# Side-chain changes in a minibinder against YncA

An arginine flanked by two others on the same helix gives a distinctly basic character to this site on the target, the L-amino acid N-acyltransferase YncA from Bacillales. Aromatic side chains and a charged loop lie nearby. The binder is a helical miniprotein of 70 residues. All structures and binding effects described here are computed, and experiments might show something different.

Target sequence: MPAGYSIRRATVEDAAAVARVHVDSWRTTYRGIVPDTFLDGMSYADSEARLRRRLEQSSEKYAMFVAQDESGRIVGFADGGPIRKEDPDFDGELYAIYLLEAHQRRGLGRRLIRQVVGHLVQNGMHGMLIWALADNPACSFYAVMGGRPVRAGELEIGGVRFKEVGYGWSDLAGWLRAQGDVT

Starting binder sequence: MSELEKLKEKLKKAVEEARKKGLSPREYEDELRSFFLELSAKILDEIEKYLKEEFGFDQDEIIILLYTIR

Structure prediction before any mutation:
Amino acid sequence: MPAGYSIRRATVEDAAAVARVHVDSWRTTYRGIVPDTFLDGMSYADSEARLRRRLEQSSEKYAMFVAQDESGRIVGFADGGPIRKEDPDFDGELYAIYLLEAHQRRGLGRRLIRQVVGHLVQNGMHGMLIWALADNPACSFYAVMGGRPVRAGELEIGGVRFKEVGYGWSDLAGWLRAQGDVT
Amino acid sequence: MSELEKLKEKLKKAVEEARKKGLSPREYEDELRSFFLELSAKILDEIEKYLKEEFGFDQDEIIILLYTIR
């Protein structure tokens, strides 16, 4: 249990802090995997501008949650909503989950996923996908969290093509029950 | 004044304000944050307009493509 952390729903006022977590986490997670020129060219202001619009324009089916340390600093986030690309087996998606490197491996990832899944279930979604680069060390975390590698894909980052794996959860309500009794 | 010249004037003012506070260029990120945020927003407006006009994107498609981060 990560003592001294709290998790809450994000608001648009969090966009700058979430943008910082996003860019900083990409730079630590994907260093040595994604081209350095792409990572070094990432912009906090661009990320903030995009996040503001997402948070201002989201439907009720979308939610973002932030993790805060004891000082109130945002150190992680996750978001999800309806699946982006129609899929016969999955109607929801965890779009992104990131934690600053110093705050990883403390149970926050599980807590963030639980909040997103709770929102997806509340809004009538039954399963979800998350897409990860095949070489992303987070793939083992998704497997431990009960995700199964059920899809394959590719994407281009910085002019380079990468393989992706789609991890699926087919029974979100059942998964929530397995995470224990929370009120 | 051209779009570029307007942007240069805003950047000039932001740099001048940072210097008045005694900040070094390594400390400029916060002082220039508003400028770069505005620049990014203007670029996003133009991209949205282009996608809508050229390809018929609706707003849900825009949100998925531009505003749903990975």
């Amino acid at each position: 249990m990560p003592a001294g952390y709290s998790i809450r729903r994000a608001t648009v006022e969090d966009a700058a802090a979430v943008a910082r977590v996003h860019v900083d986490s990409w730079r630590t997670t994907y260093r040595g995997i994604v081209p350095d020129t792409f990572l070094d060219g990432m912009s906090y202001a661009d990320s903030e501008a995009r996040l503001r619009r997402r948070l201002e324009q989201s439907s009720e089916k979308y939610a973002m949650f932030v993790a805060q340390d004891e000082s109130g600093r945002i150190v992680g986030f996750a978001d999800g909503g309806p699946i982006r690309k129609e899929d016969p087996d999955f109607d929801g998606e965890l779009y992104a989950i990131y934690l600053l490197e110093a705050h990883q491996r403390r149970g926050l990832g599980r807590r963030l996923i639980r909040q997103v899944v709770g929102h997806l279930v509340q809004n009538g979604m039954h399963g979800m996908l998350i897409w990860a680069l095949a070489d992303n060390p987070a793939c083992s975390f998704y497997a431990v969290m009960g995700g199964r590698p059920v899809r394959a894909g590719e994407l281009e980052i910085g002019g380079v093509r990468f393989k992706e794996v789609g991890y699926g959860w087919s029974d979100l309500a059942g998964w929530l029950r397995a995470q224990g009794d929370v009120t | 004044m051209s779009e570029l010249e307007k942007l240069k004037e805003k950047l000039k003012k932001a740099v001048e304000e940072a210097r008045k506070k005694g900040l070094s260029p390594r400390e400029y990120e916060d002082e220039l944050r508003s400028f770069f945020l505005e620049l990014s927003a203007k670029i996003l407006d133009e991209i949205e307009k282009y996608l809508k006009e050229e390809f018929g994107f609706d707003q849900d498609e825009i949100i998925i493509l531009l505003y749903t981060i990975r």

Each step makes one mutation in the binder and is compared with the best design so far.

## The target's arginine-rich helix

Serine in place of Glu48 is predicted to destabilize the complex severely. In the starting design, this glutamate on the binder's third helix forms a salt bridge with target Arg53. Serine is short and uncharged, and the variant cannot be placed reliably on the target. The charge pair probably helps position the starting binder, so Glu48 stays.

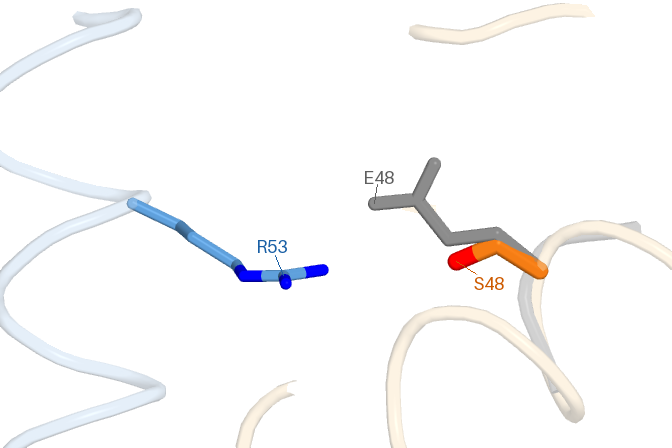
Serine in place of Glu48 is overlaid on the earlier pose near target Arg53, with the old side chain gray, the new one orange and the target blue. The close-ups each come from a single predicted structure, whose polar contacts are dashed; a bond that most other predictions lack is treated as absent in the text.

Histidine in place of Leu66, on the fourth helix, is also expected to hurt badly. The leucine makes a backbone hydrogen bond to target Arg50, whereas the variant has no dependable binding mode. Histidine has the same backbone atoms, so that bond alone does not explain the loss.

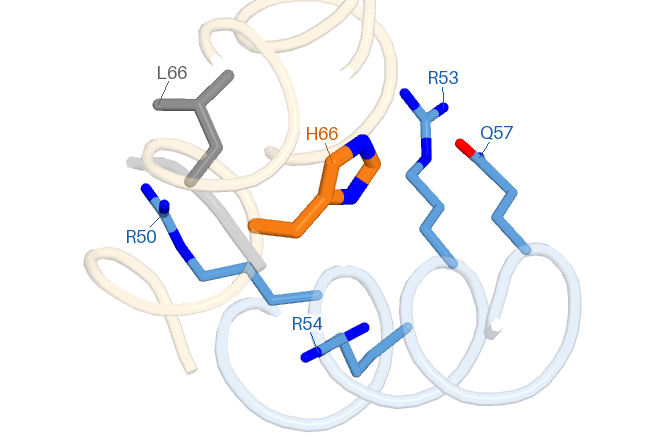
Histidine in place of Leu66 is superimposed on the earlier pose, with target Arg50, Arg53, Arg54 and Gln57.

## Around the end of the binder's second helix

Leucine in place of Glu38 is predicted to stabilize the complex greatly. The glutamate, in the loop after the second helix, has no lasting contact with the target. Leucine rests against target Phe38, Gly41 and Met42, a nonpolar patch that plausibly suits a hydrocarbon much better than a carboxylate, which is costly to strip of water.

The binder also shifts. Its Arg33 trades a salt bridge with target Glu48 for one with target Glu164 and leans on target Leu155. Binder Ser34 gains a hydrogen bond to the backbone of target Glu156, while binder Leu37 leaves target Glu48 and Ala49. Some of the benefit may come from this rearrangement. Leu38 is carried forward.

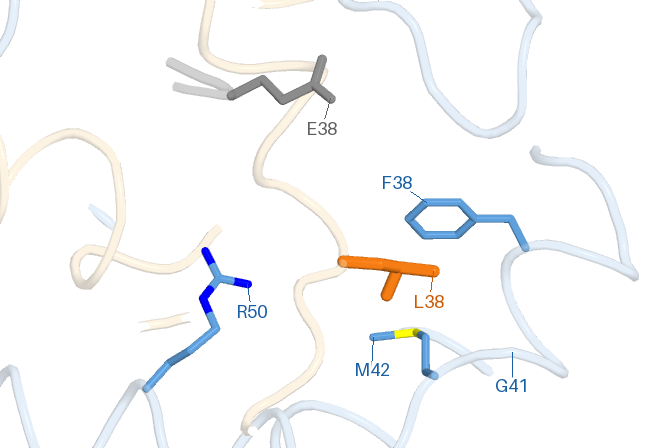
Leucine in place of Glu38 appears with target Phe38, Gly41, Met42 and Arg50, the old binder overlaid on the new pose.

With isoleucine in place of Phe36, a large destabilization is predicted. The phenylalanine, on the second helix, makes a backbone hydrogen bond to target Arg50; isoleucine instead touches target Ala45, and the binder moves again. Binder Arg33 and Ser34 lose their new contacts, Arg33 approaches the like charge of target Arg20, and binder Leu37 returns to target Glu48 and Ala49. The branched side chain seems to undo much of the previous rearrangement, and Phe36 is retained.

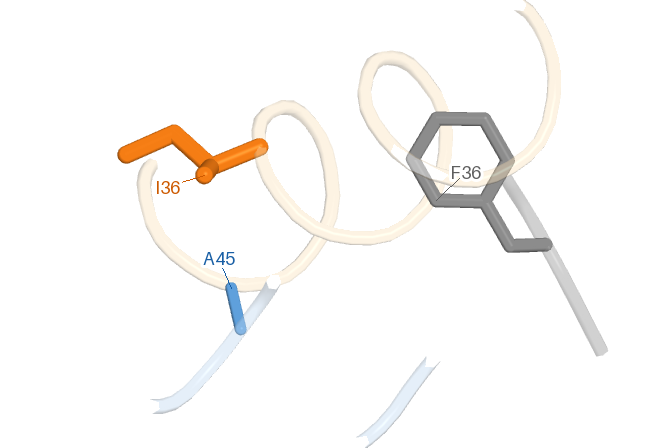
Isoleucine in place of Phe36 is shown beside target Ala45, with the old binder superimposed on the new pose.

## The binder's fourth helix and the target's charged loop

Glutamine in place of Ile63 is expected to hurt considerably. From the fourth helix, the isoleucine lies against target Arg54 and Gln57, and with glutamine no trustworthy pose emerges. Long polar side chains have hydrocarbon stems, which may be better served here by a compact nonpolar partner than by a flexible amide.

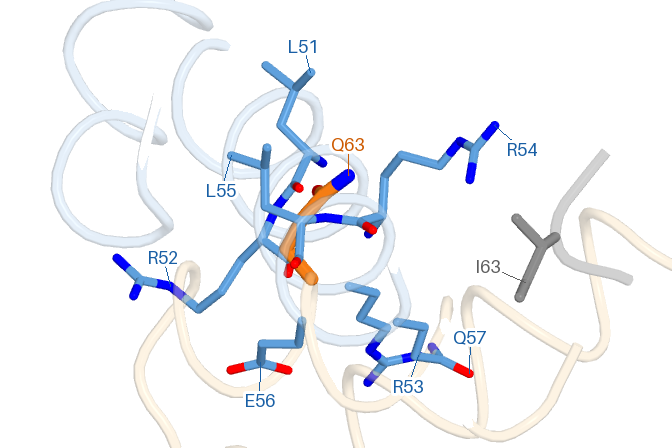
Glutamine in place of Ile63 is laid over the earlier pose alongside target residues Leu51 through Gln57.

Valine in place of Asp30 leaves predicted stability about the same. The aspartate, on the second helix, forms a salt bridge with target Lys85. Valine packs against that lysine instead, and binder Arg70 gains contact with target Leu155. Packing apparently makes up for the lost charge pair without exceeding it, and the best design so far keeps Asp30.

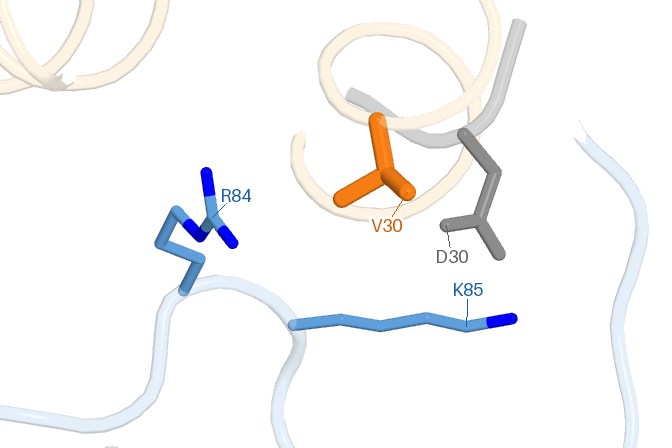
Valine in place of Asp30 is drawn with target Arg84 and Lys85.

Glutamate in place of Tyr67 is predicted to destabilize the complex sharply. This fourth-helix tyrosine lies across target Arg50, Arg53 and Arg54 and hydrogen-bonds to Arg53. An acid might seem a natural partner for these arginines, yet the variant has no reliable placement. The broad ring probably supplies a fit that charge alone cannot replace.

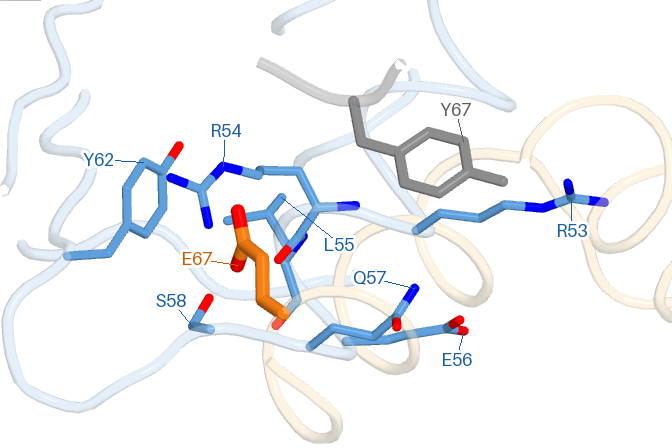
Glutamate in place of Tyr67 is overlaid on the earlier pose, with target residues including Arg53, Arg54, Gln57 and Tyr62.

## The binder's tail and the target's nonpolar surfaces

Aspartate in place of Arg70, the binder's terminal residue, is expected to help. The arginine forms a salt bridge with target Glu164 but also presses against target Arg84, a like charge. Aspartate gives up the former and makes a salt bridge with Arg84. Its backbone keeps the hydrogen bonds to target His22 and Trp26 and also reaches target Tyr98.

Elsewhere, binder Ile69 gains packing against target Arg50, and the backbones of binder Arg26 and target Glu86 become hydrogen-bonded, although binder Glu27 now sits near that same acidic residue. Turning repulsion into attraction at target Arg84 is the likeliest source of the gain. Asp70 joins Leu38 in the best design so far.

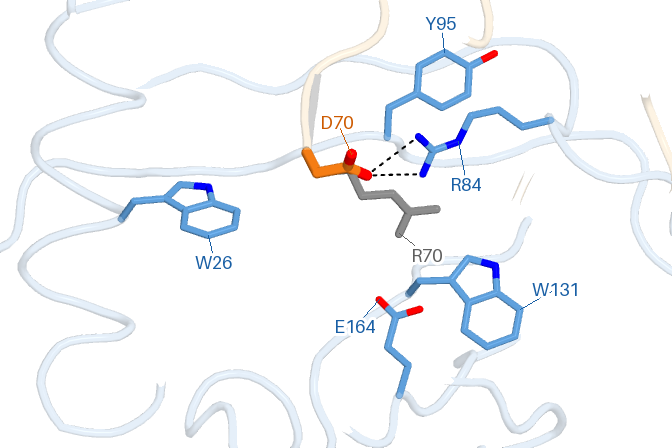
Aspartate in place of Arg70 is shown among target Trp26, Arg84, Tyr95, Trp131 and Glu164.

Alanine in place of Leu37 is predicted to destabilize the complex strongly. In the current pose, this second-helix leucine contacts target Phe38, Leu155 and Ile157, while alanine reaches only Phe38. The hydrogen bonds from binder Ser34 to target Glu156 and from binder Arg26 to target Glu86 also disappear. A new backbone hydrogen bond from binder Leu39 to target Arg50 does not compensate, suggesting that the nonpolar surface needs more than a methyl group to cover it.

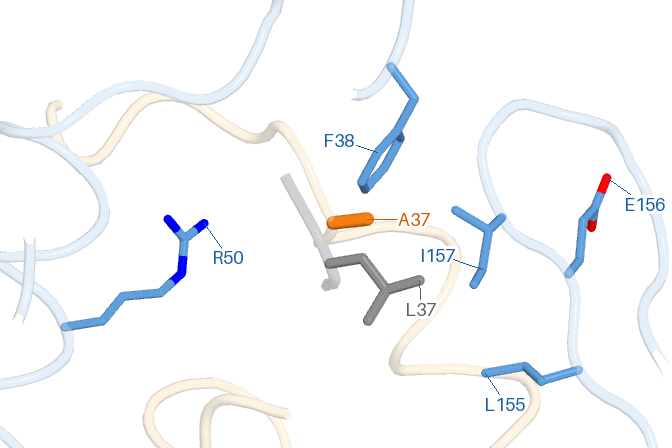
Alanine in place of Leu37 appears with target Phe38, Arg50, Leu155, Glu156 and Ile157.

Valine in place of Ile69 is expected neither to help nor to hurt appreciably. This tail isoleucine nestles against target His22, Arg50, Leu51 and Phe77. Valine, one carbon smaller, loses only Phe77, so that contact appears dispensable when the others hold. The mutation is not adopted.

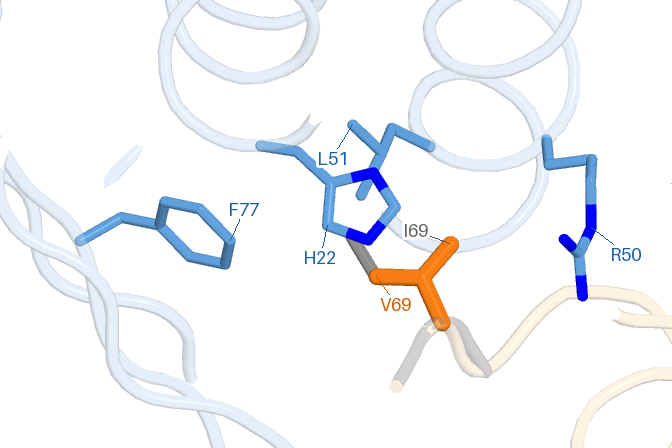
Valine in place of Ile69 is drawn with target His22, Arg50, Leu51 and Phe77.

## The binder's third helix and the start of its second

Phenylalanine in place of Leu44 makes little difference to predicted stability. Either side chain extends from the third helix to target Ala49, Arg50 and Arg53. With phenylalanine, binder Leu37 and Thr68 gain backbone hydrogen bonds to target Arg50, and binder Glu48 recovers a salt bridge with target Arg53 that had lapsed, while binder Ala41 stops packing against target Asp46. The position seems to accept either large nonpolar residue, and the added contacts bring no net gain. Leu44 stays.

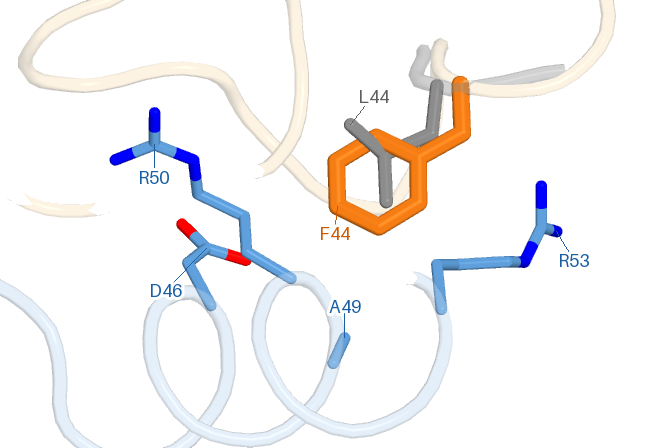
Phenylalanine in place of Leu44 is shown with target Asp46, Ala49, Arg50 and Arg53.

Valine in place of Arg26 is expected to hurt. The arginine, early in the second helix, hydrogen-bonds to the backbone of target Ile83 and Arg84, and it meets target Glu86 through packing and a bond between the two backbones. Valine merely rests against target Lys85 and Glu86, and binder Glu29 loses contact with target Arg84. The missing hydrogen bonds probably outweigh any relief from separating binder Glu27 and target Glu86.

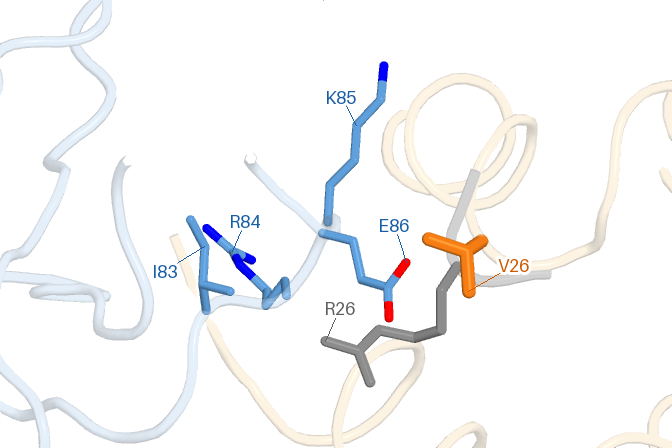
Valine in place of Arg26 appears beside target Ile83, Arg84, Lys85 and Glu86.

## Positions facing the target's arginines

Aspartate in place of Tyr67 is predicted to destabilize the complex severely. The tyrosine's packing across target Arg50, Arg53 and Arg54, along with its hydrogen bond, gives way to an uncertain binding mode. The shorter acid thus fares as glutamate does, supporting the inference that this position depends on the ring's size and shape.

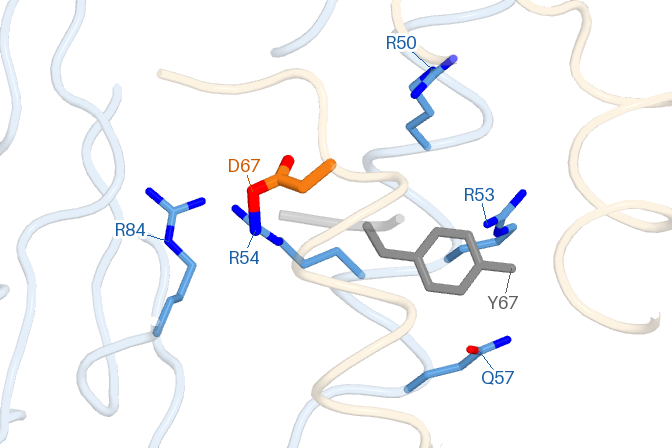
Aspartate in place of Tyr67 is drawn with target Arg50, Arg53, Arg54, Gln57 and Arg84.

Arginine in place of Ile64 is expected to hurt a great deal. The isoleucine, on the fourth helix, lies against target Arg84, and the variant cannot be positioned with confidence. A long cationic side chain here would plausibly both spoil the packing and repel the target arginine.

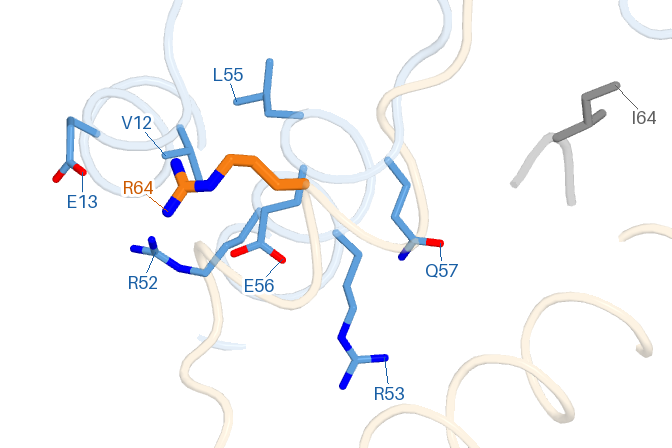
Arginine in place of Ile64 is superimposed on the earlier pose, with target residues including Glu13, Arg52, Arg53 and Glu56.

For tyrosine in place of Asp45, the prediction is again a large destabilization. The third-helix aspartate forms a salt bridge with target Arg53, and no credible pose remains once it is replaced. Loss of the charge, added bulk or both could be responsible.

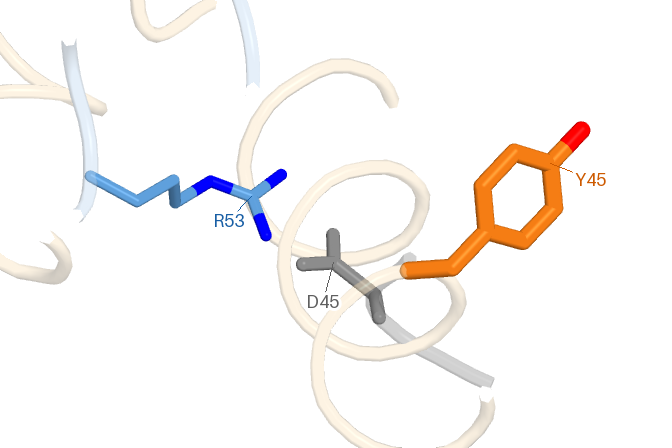
Tyrosine in place of Asp45 is overlaid on the earlier pose near target Arg53.

Glutamate in place of Tyr67, now tried in the design carrying Asp70, is still predicted to destabilize the complex greatly. Without the ring against target Arg50, Arg53 and Arg54, the binder once more lacks a well-defined position. The altered tail apparently cannot make up for the tyrosine, which is retained.

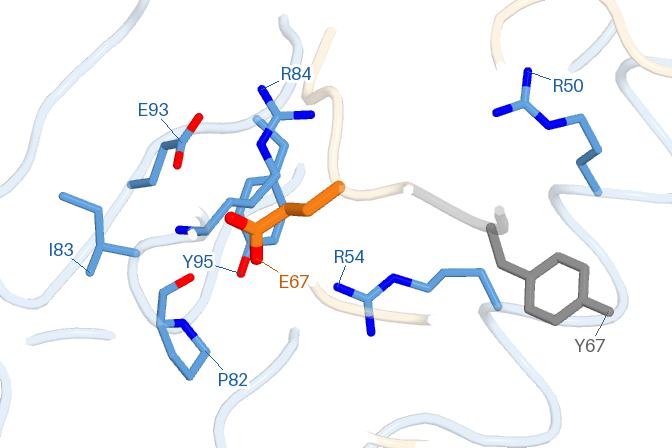
Glutamate in place of Tyr67 is laid over the earlier pose, with target residues including Arg50, Arg54, Arg84 and Tyr95.

## The interface as a whole

The best design overall carries leucine in place of Glu38 and aspartate in place of Arg70, and its complex is predicted to be far more stable than that of the starting binder. Its interface is modelled with confidence.

Final binder sequence: MSELEKLKEKLKKAVEEARKKGLSPREYEDELRSFFLLLSAKILDEIEKYLKEEFGFDQDEIIILLYTID

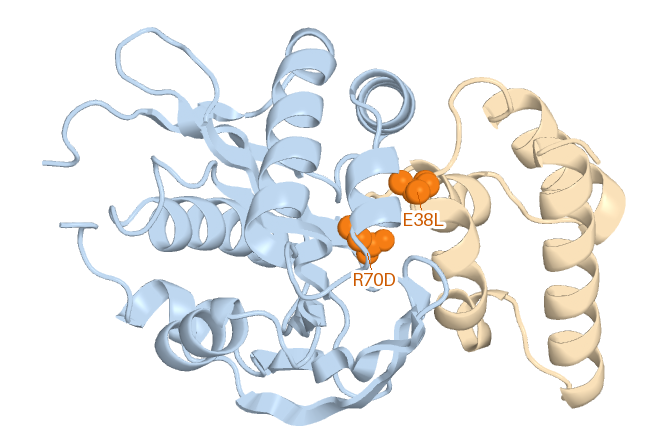
The whole final complex shows the target in pale blue and the binder in pale orange, with the changed side chains, Leu38 and Asp70, as orange spheres.

The predictions favor a binder that covers the target's nonpolar surface at Phe38, Met42, Leu155 and Ile157 with leucine-sized side chains at binder positions 37 and 38, with Phe36 apparently supporting that pose. Along the target's arginine-rich helix they favor both packing and charge: an aromatic ring at binder position 67, aliphatic residues at 63 and 66, and acids at 45 and, at least in the starting pose, 48. Near target Arg84 they favor an acid at binder position 70, a nonpolar residue at 64, and an arginine at 26 that can hydrogen-bond to the loop backbone.

Binder positions 30 and 69 tolerate valine, and 44 tolerates phenylalanine, without expected gain. The changes to avoid, on these predictions, are shrinking Leu37, making the fourth helix's aliphatic residues polar, removing the acids that pair with target Arg53, placing arginine at 64 or 70, and trading Tyr67 for an acid simply because its neighbors on the target are basic.